An arginine projecting from a β-strand marks the site considered here on a polyketide cyclase from Streptomyces. Its neighbors on the sheet and adjoining loops include small side chains, leucines and several charged residues. The binder is a nanobody of 117 residues, and both chains are numbered sequentially, with no antibody numbering scheme. All structures and all changes in binding described here are computed, and none is measured.

Target sequence: MTATEHEIFVNVPVQNVWATLTDPAHRQRWYGAGELTVEVEEPMRTFAFRSGSGLVGFTLQIGPGGTRVLLRETERSPRDWDAALAEISEVAQSLS

Starting binder sequence: EVQLVESGGGLVQTGGSLRLSCTASGSISIFFFMGWYRQVPGTQYELVAGILKSGSPLYEDSVKGRFTISRDNAKNTLYLQMNSLKPEDTGMYYCAGWIFRDASSSWGQGTQVTVSS

Backbone model:
Amino acid sequence: MTATEHEIFVNVPVQNVWATLTDPAHRQRWYGAGELTVEVEEPMRTFAFRSGSGLVGFTLQIGPGGTRVLLRETERSPRDWDAALAEISEVAQSLS
Amino acid sequence: EVQLVESGGGLVQTGGSLRLSCTASGSISIFFFMGWYRQVPGTQYELVAGILKSGSPLYEDSVKGRFTISRDNAKNTLYLQMNSLKPEDTGMYYCAGWIFRDASSSWGQGTQVTVSS
């Protein structure tokens, strides 16, 4: 399938992950500069935006001692999402 | 789980038209995004056209102006109208639907489109 999915668990409150995903200043670390066309923004739950002909979507789930972060692409891209998710984890942990 | 079944593929001459249908076993309103993907054997799938729950369509550049995606929530069906077909449009066409809230997706088994010279 062309669709991709990735998952990490970050030992931080869901608010930290949400801020990392939605604040443009933090987004420069894991995605890059530039404007997003946001299609879904359900606070603390879902953040999805346009990427090429499809969407990239994050789903957040509260777990024991942290936040489960699921990422799906409706169309595979050349982006290194393992590296991007590592940056998301680092930024989210740096927020207090 | 919602199951998706494609139909409407076939053999058609260059310049011809086909209409693909994707019928769901349940409500397609659960999908925030639905799309048509195509694959030529030995290649990766490519998203040809997508449609948001709002009805807003997205198209790959190579099909803009020739293909039209639409969805009919009352009939639980996604459509792809393909006009001005070219041999490079040949491939297996798949319907897919996405639910980002729970990180799930549904895919059909595919329908073959073959465009002859």

In the starting model, that arginine, target R72, meets W98, A103 and S105 of the binder's CDR3. From the same loop, F100 lies across target A48, L55, G57 and T74, and R101 forms a salt bridge with target E42. CDR1 places F32 against target V40 and F33 against target G54, L55 and T74, while CDR2 places L52 against target E39 and L55, and L58 against target R50 and S53. The framework also takes part, including a hydrogen bond from Y37 to the backbone of target T74. Each trial alters the running best, initially this design, and is compared with it.

With A103->I, the change in trial 1, predicted binding comes out weaker than for the running best. The CDR3 alanine rests against target L70 and hydrogen-bonds through its backbone to target R72. The isoleucine variant yields no reliable model of the complex, so its contacts are unknown. A β-branched side chain may be hard to fit where the backbone approaches the sheet so closely. Alanine stays.

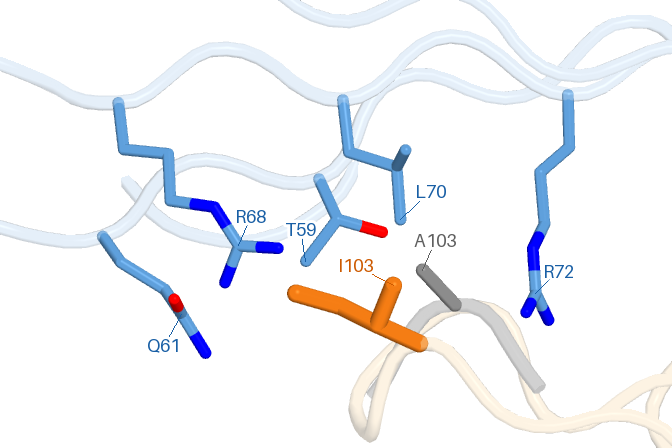
A103->I near target T59, L70 and R72, with the old side chain in gray, the new one in orange and target residues in blue. Throughout, dashed lines are the polar contacts of just the one model drawn; only those that persist from model to model count as bonds in the text.

The L58->M mutant of trial 2 is expected to bind the target more avidly than the running best. Both side chains at this CDR2 position lie against target R50 and S53, so the gain involves no new partner. Methionine is unbranched and flexible, and may follow the aliphatic part of the arginine more closely. M58 is carried forward.

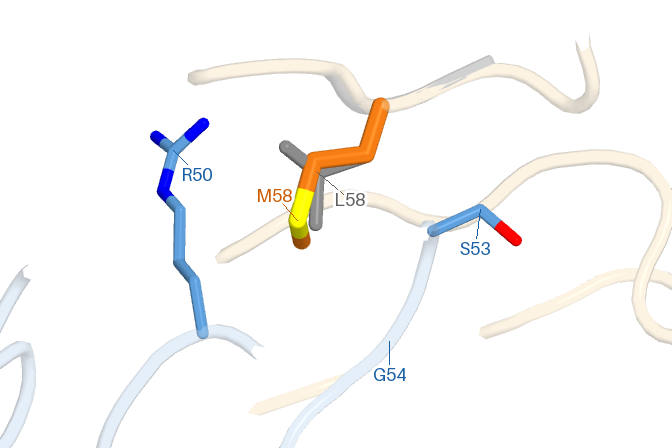
L58->M beside target R50, S53 and G54.

What is modeled in trial 3 is R101->T, and it appears to impair binding severely. The CDR3 arginine forms a salt bridge with target E42, leans against target R45 and makes a backbone hydrogen bond to it. With threonine, the binder cannot be placed with confidence. A short, neutral side chain cannot supply the salt bridge, which likely accounts for much of the loss. Arginine is retained.

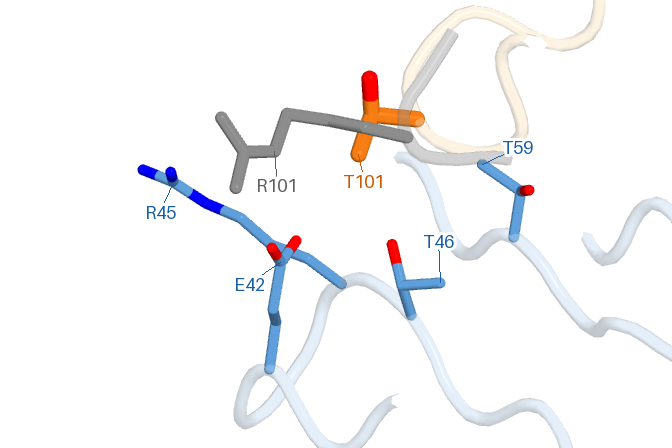
R101->T near target E42, R45 and T46.

With A103->Q applied in trial 4, predicted binding is roughly maintained. Alanine here touches target T59 and makes its backbone bond to target R72. Glutamine keeps both, adds a hydrogen bond to T59 and extends against target L70 and R72. The extra contacts bring no clear benefit, perhaps because immobilizing and desolvating a flexible polar side chain offsets them. The running best keeps alanine.

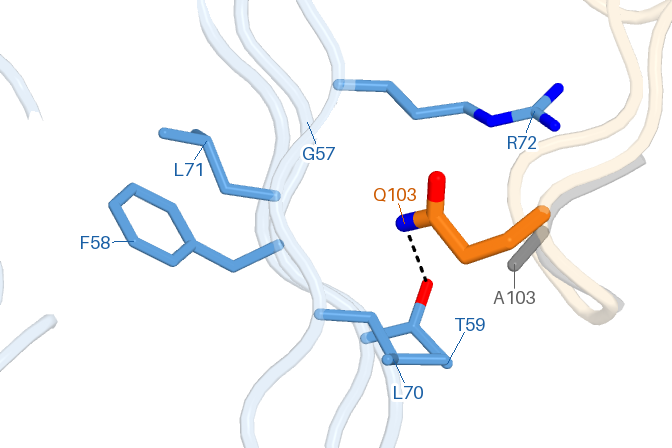
A103->Q among target T59, L70 and R72.

In terms of predicted binding, S105->E in trial 5 makes the binder superior to the running best. The CDR3 serine's hydrogen bond to target R72 becomes a salt bridge, and the added charge complementarity is the likely source of the gain. Elsewhere, binder F100 comes into contact with R72, and framework Y45 loses touch with target T2. E105 is adopted.

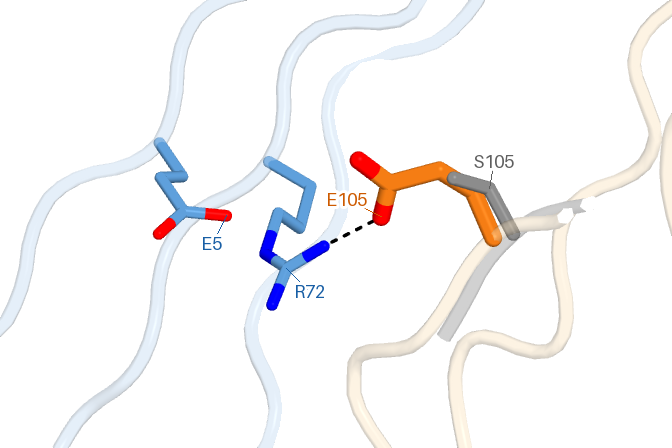
S105->E with target E5 and R72.

Once R101->T is made in trial 6, now alongside E105, the predicted interaction is greatly undermined. Beforehand, the arginine has its salt bridge to target E42 and its contact and backbone bond with target R45; afterward, there is again no trustworthy model of the complex. The arginine thus seems worth having despite the nearby positive charge of R45, and the new salt bridge at binder position 105 does not compensate for its removal. R101 stays.

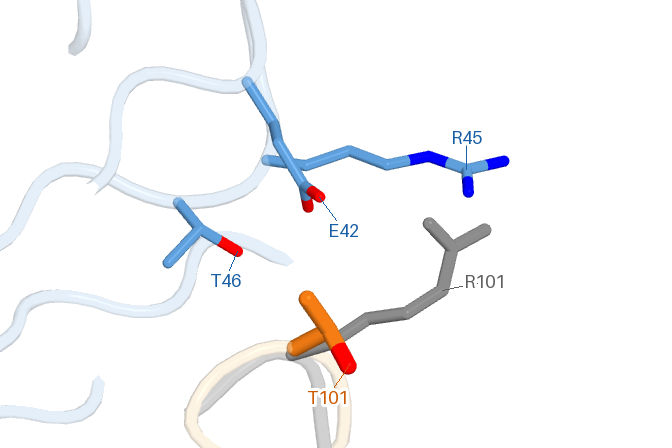
R101->T alongside target E42, R45 and T46.

With F100->M in trial 7, computed binding comes out far weaker than for the running best. The CDR3 phenylalanine covers target L55, G57, R72 and T74, and its backbone hydrogen-bonds to target T59. The methionine variant gives no dependable placement. Glycine in a strand leaves a shallow hollow that suits a flat ring, and a narrow, flexible chain probably fills it poorly, however hydrophobic it is. Phenylalanine is kept.

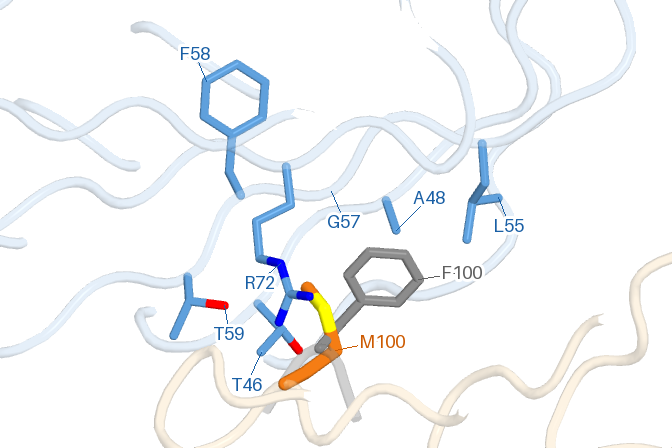
F100->M over target L55, G57, T59 and R72.

The A103->R mutant of trial 8 is predicted to bind much less avidly than the running best. Alanine sits against target T59 and L70 with its backbone bonded to target R72, whereas the arginine variant cannot be modeled reliably on the target. A long cation beside R72 could suffer both crowding and repulsion. Together with the isoleucine and glutamine results, this suggests that added bulk earns nothing here, and alanine remains.

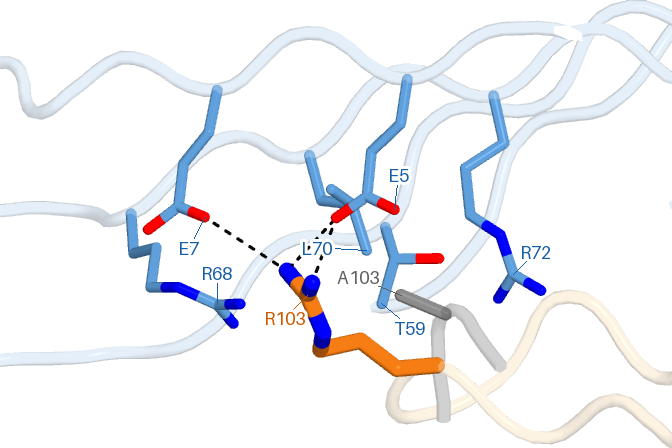
A103->R near target T59, R68, L70 and R72.

Trial 9 models W98->Y, which appears to enhance binding. Tryptophan at this CDR3 position touches target A3 and T74, and tyrosine keeps only T74. Framework Q44 gains a contact with target R76, while binder F100 loses its contact with target R72. The smaller ring may let the binder settle differently, but the contacts do not clearly explain the gain. Y98 is carried forward.

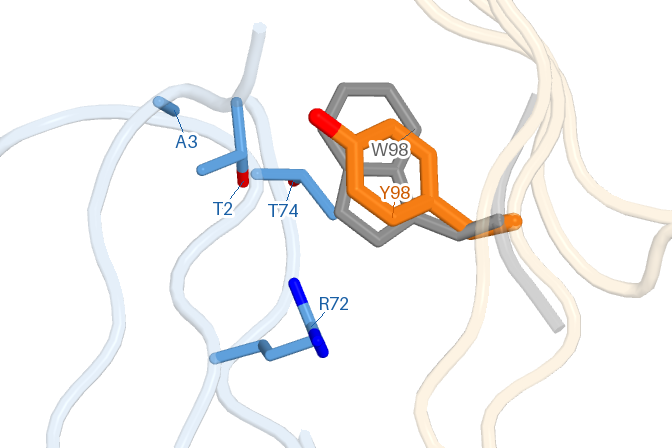
W98->Y near target A3, R72 and T74.

With Y59->D applied in trial 10, binding is expected to be greatly enhanced. The CDR2 tyrosine engages target S53 only through a backbone hydrogen bond, while aspartate both hydrogen-bonds to the serine and sits against it. Neighboring binder M58 also gains a backbone bond to target R50 and a contact with target L55. A short carboxylate is a good partner for a loop serine, and it may allow CDR2 to seat more closely. D59 joins the running best.

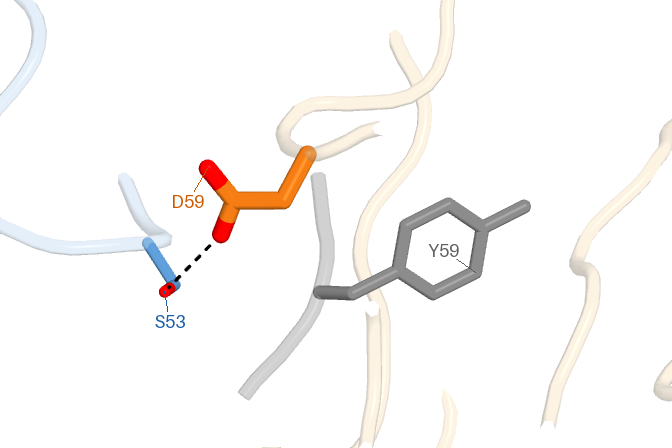
Y59->D beside target S53, with the old binder superimposed on the new pose.

As regards predicted binding, F32->V in trial 11 makes the binder superior to the running best. The CDR1 phenylalanine reaches target E39, V40 and L55, whereas valine meets only V40. Binder M58 also gives up its newly acquired interactions with target R50 and L55, namely the backbone bond and the leucine contact. These losses do not account for an improvement, although a compact hydrophobe may fit against V40 with less crowding. V32 is kept.

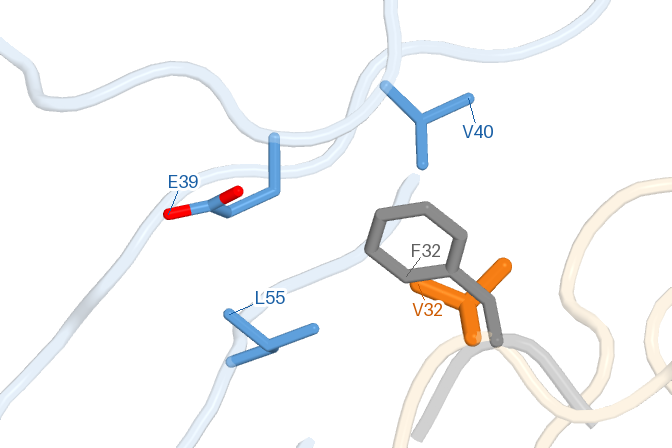
F32->V near target E39, V40 and L55.

Once F33->M is made in trial 12, the modeled interaction is severely undermined. The CDR1 ring lies on target G54, L55 and T74; methionine keeps T74 but leaves the other two for target M1. The binder shifts, with Y37 losing its hydrogen bond and contact with T74, and Q44 parting from target R76. New contacts from binder V32, L52 and Y98 to target L55, R50 and M1, respectively, do not make up the loss. The ring seems to hold the binder in register, and F33 stays.

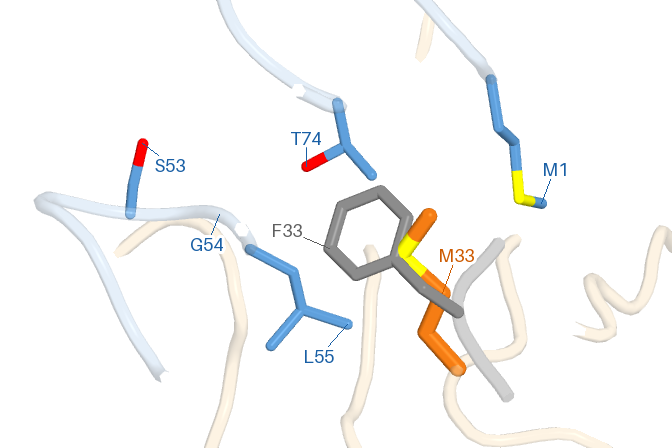
F33->M with target M1, G54, L55 and T74.

With D102->G in trial 13, predicted binding comes out weaker than for the running best. The CDR3 aspartate only grazes target T59, and glycine only grazes T59 and L70. The neighbors rearrange, however: binder F100 gains a backbone bond to target T46 and a contact with target R72, while binder A103 loses its contacts with T59 and L70. Glycine may loosen a loop whose shape matters. Aspartate is retained.

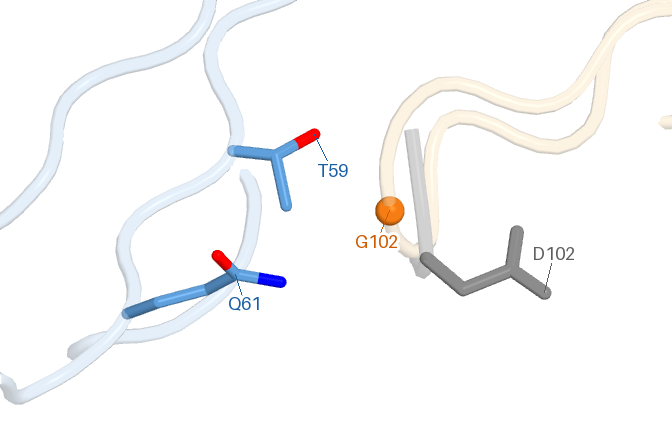
D102->G near target T59 and Q61.

The M58->Y mutant of trial 14 is expected to bind far less avidly than the running best. Tyrosine keeps methionine's contacts with target R50, S53 and G54, adds target L55 and hydrogen-bonds to R50. However, binder D59 loses its hydrogen bond to S53, and binder E105 moves away from the like charge of target E5, which should if anything help. The rigid ring plausibly disturbs the seating of CDR2 in a space that suits aliphatic chains better. M58 remains.

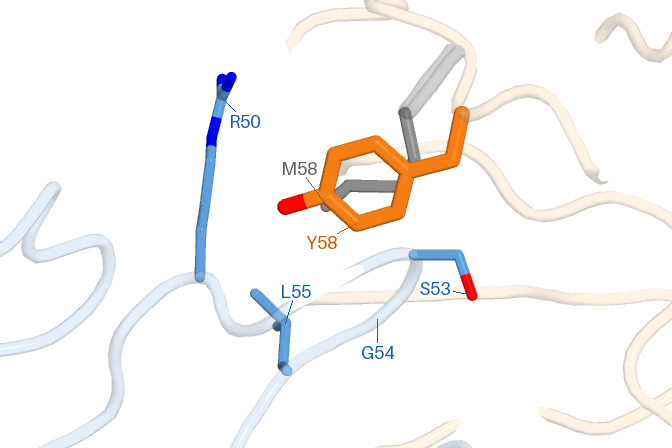
M58->Y among target R50, S53, G54 and L55.

What is modeled in trial 15 is D102->N, and it appears to leave binding essentially unaffected. Aspartate brushes target T59, and asparagine brushes target R45 instead. Read with the glycine result, this suggests that having a side chain here helps the loop, while its charge matters little. The running best keeps D102.

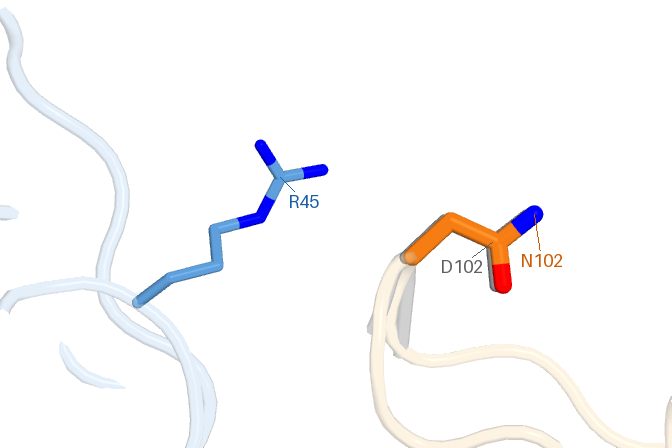
D102->N near target R45.

With L52->F applied in trial 16, predicted binding is sharply reduced. The CDR2 leucine lies against target E39 and L55, and phenylalanine adds target R50, but the binder moves on the target. Binder V32 gains contacts with E39 and L55, and binder K53 a backbone bond to E39, while binder F33 loses target G54, L55 and T74 altogether. The larger side chain seems to lever F33 off its patch, echoing the loss seen when that ring is replaced. Leucine stays.

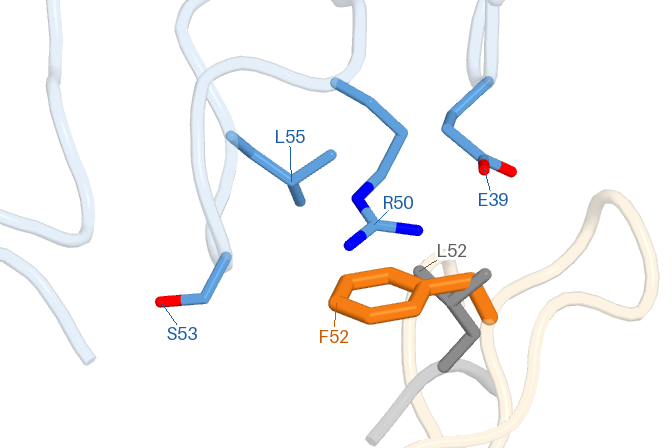
L52->F near target E39, R50 and L55.

In terms of predicted binding, A103->Q in trial 17 makes the binder inferior to the running best. Glutamine preserves alanine's contacts with target T59 and L70 and its backbone bond to target R72, adds hydrogen bonds to T59 and R72, and presses against the arginine. Binder Y98 and E105 also gain contact with R72, and binder Y45 with target T2. The contacts do not explain the decline. Since the same change is neutral in trial 4, its effect may depend on the changes adopted since, such as E105, which also engages R72. Alanine is kept.

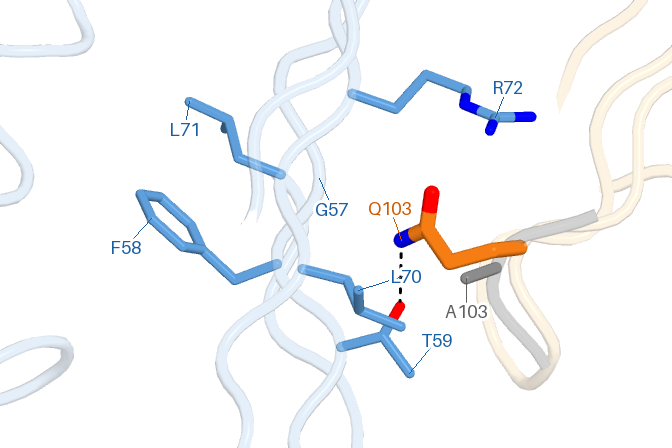
A103->Q with target T59, L70 and R72.

The best design overall is the one reached in trial 11. It carries F32->V + L58->M + Y59->D + W98->Y + S105->E, has a confidently modeled interface, and is predicted to bind far better than the starting design.

Final binder sequence: EVQLVESGGGLVQTGGSLRLSCTASGSISIFVFMGWYRQVPGTQYELVAGILKSGSPMDEDSVKGRFTISRDNAKNTLYLQMNSLKPEDTGMYYCAGYIFRDASESWGQGTQVTVSS

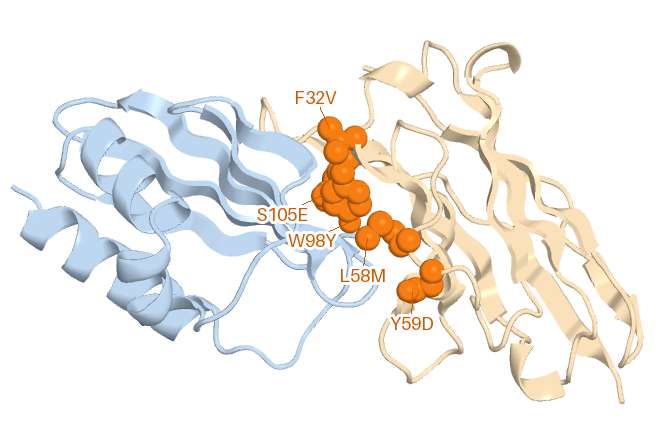
The whole final complex, with the target in pale blue, the binder in pale orange and the side chains that differ from the start as orange spheres.

For this target, the predictions favor a binder that lays aromatic rings, F33 and F100, over the patch formed by target G54, L55, G57 and T74, with Y98 and framework Y37 also meeting T74. Around this core they favor complementary charges: R101 for target E42, and E105 for target R72, even with target E5 nearby. At the target's S53 loop they favor aspartate at binder position 59, the largest predicted gain, beside a flexible methionine at 58. Modest side chains do best at the remaining binder positions, with valine at 32, leucine at 52, alanine at 103 and either aspartate or asparagine at 102. They disfavor methionine in place of either core phenylalanine, loss of the arginine at 101, glycine at 102, added bulk at 103 and aromatic rings at 52 or 58. Extra contacts are a poor guide on this surface, particularly when they come at the expense of the hold of binder F33 on its patch or of binder D59 on target S53.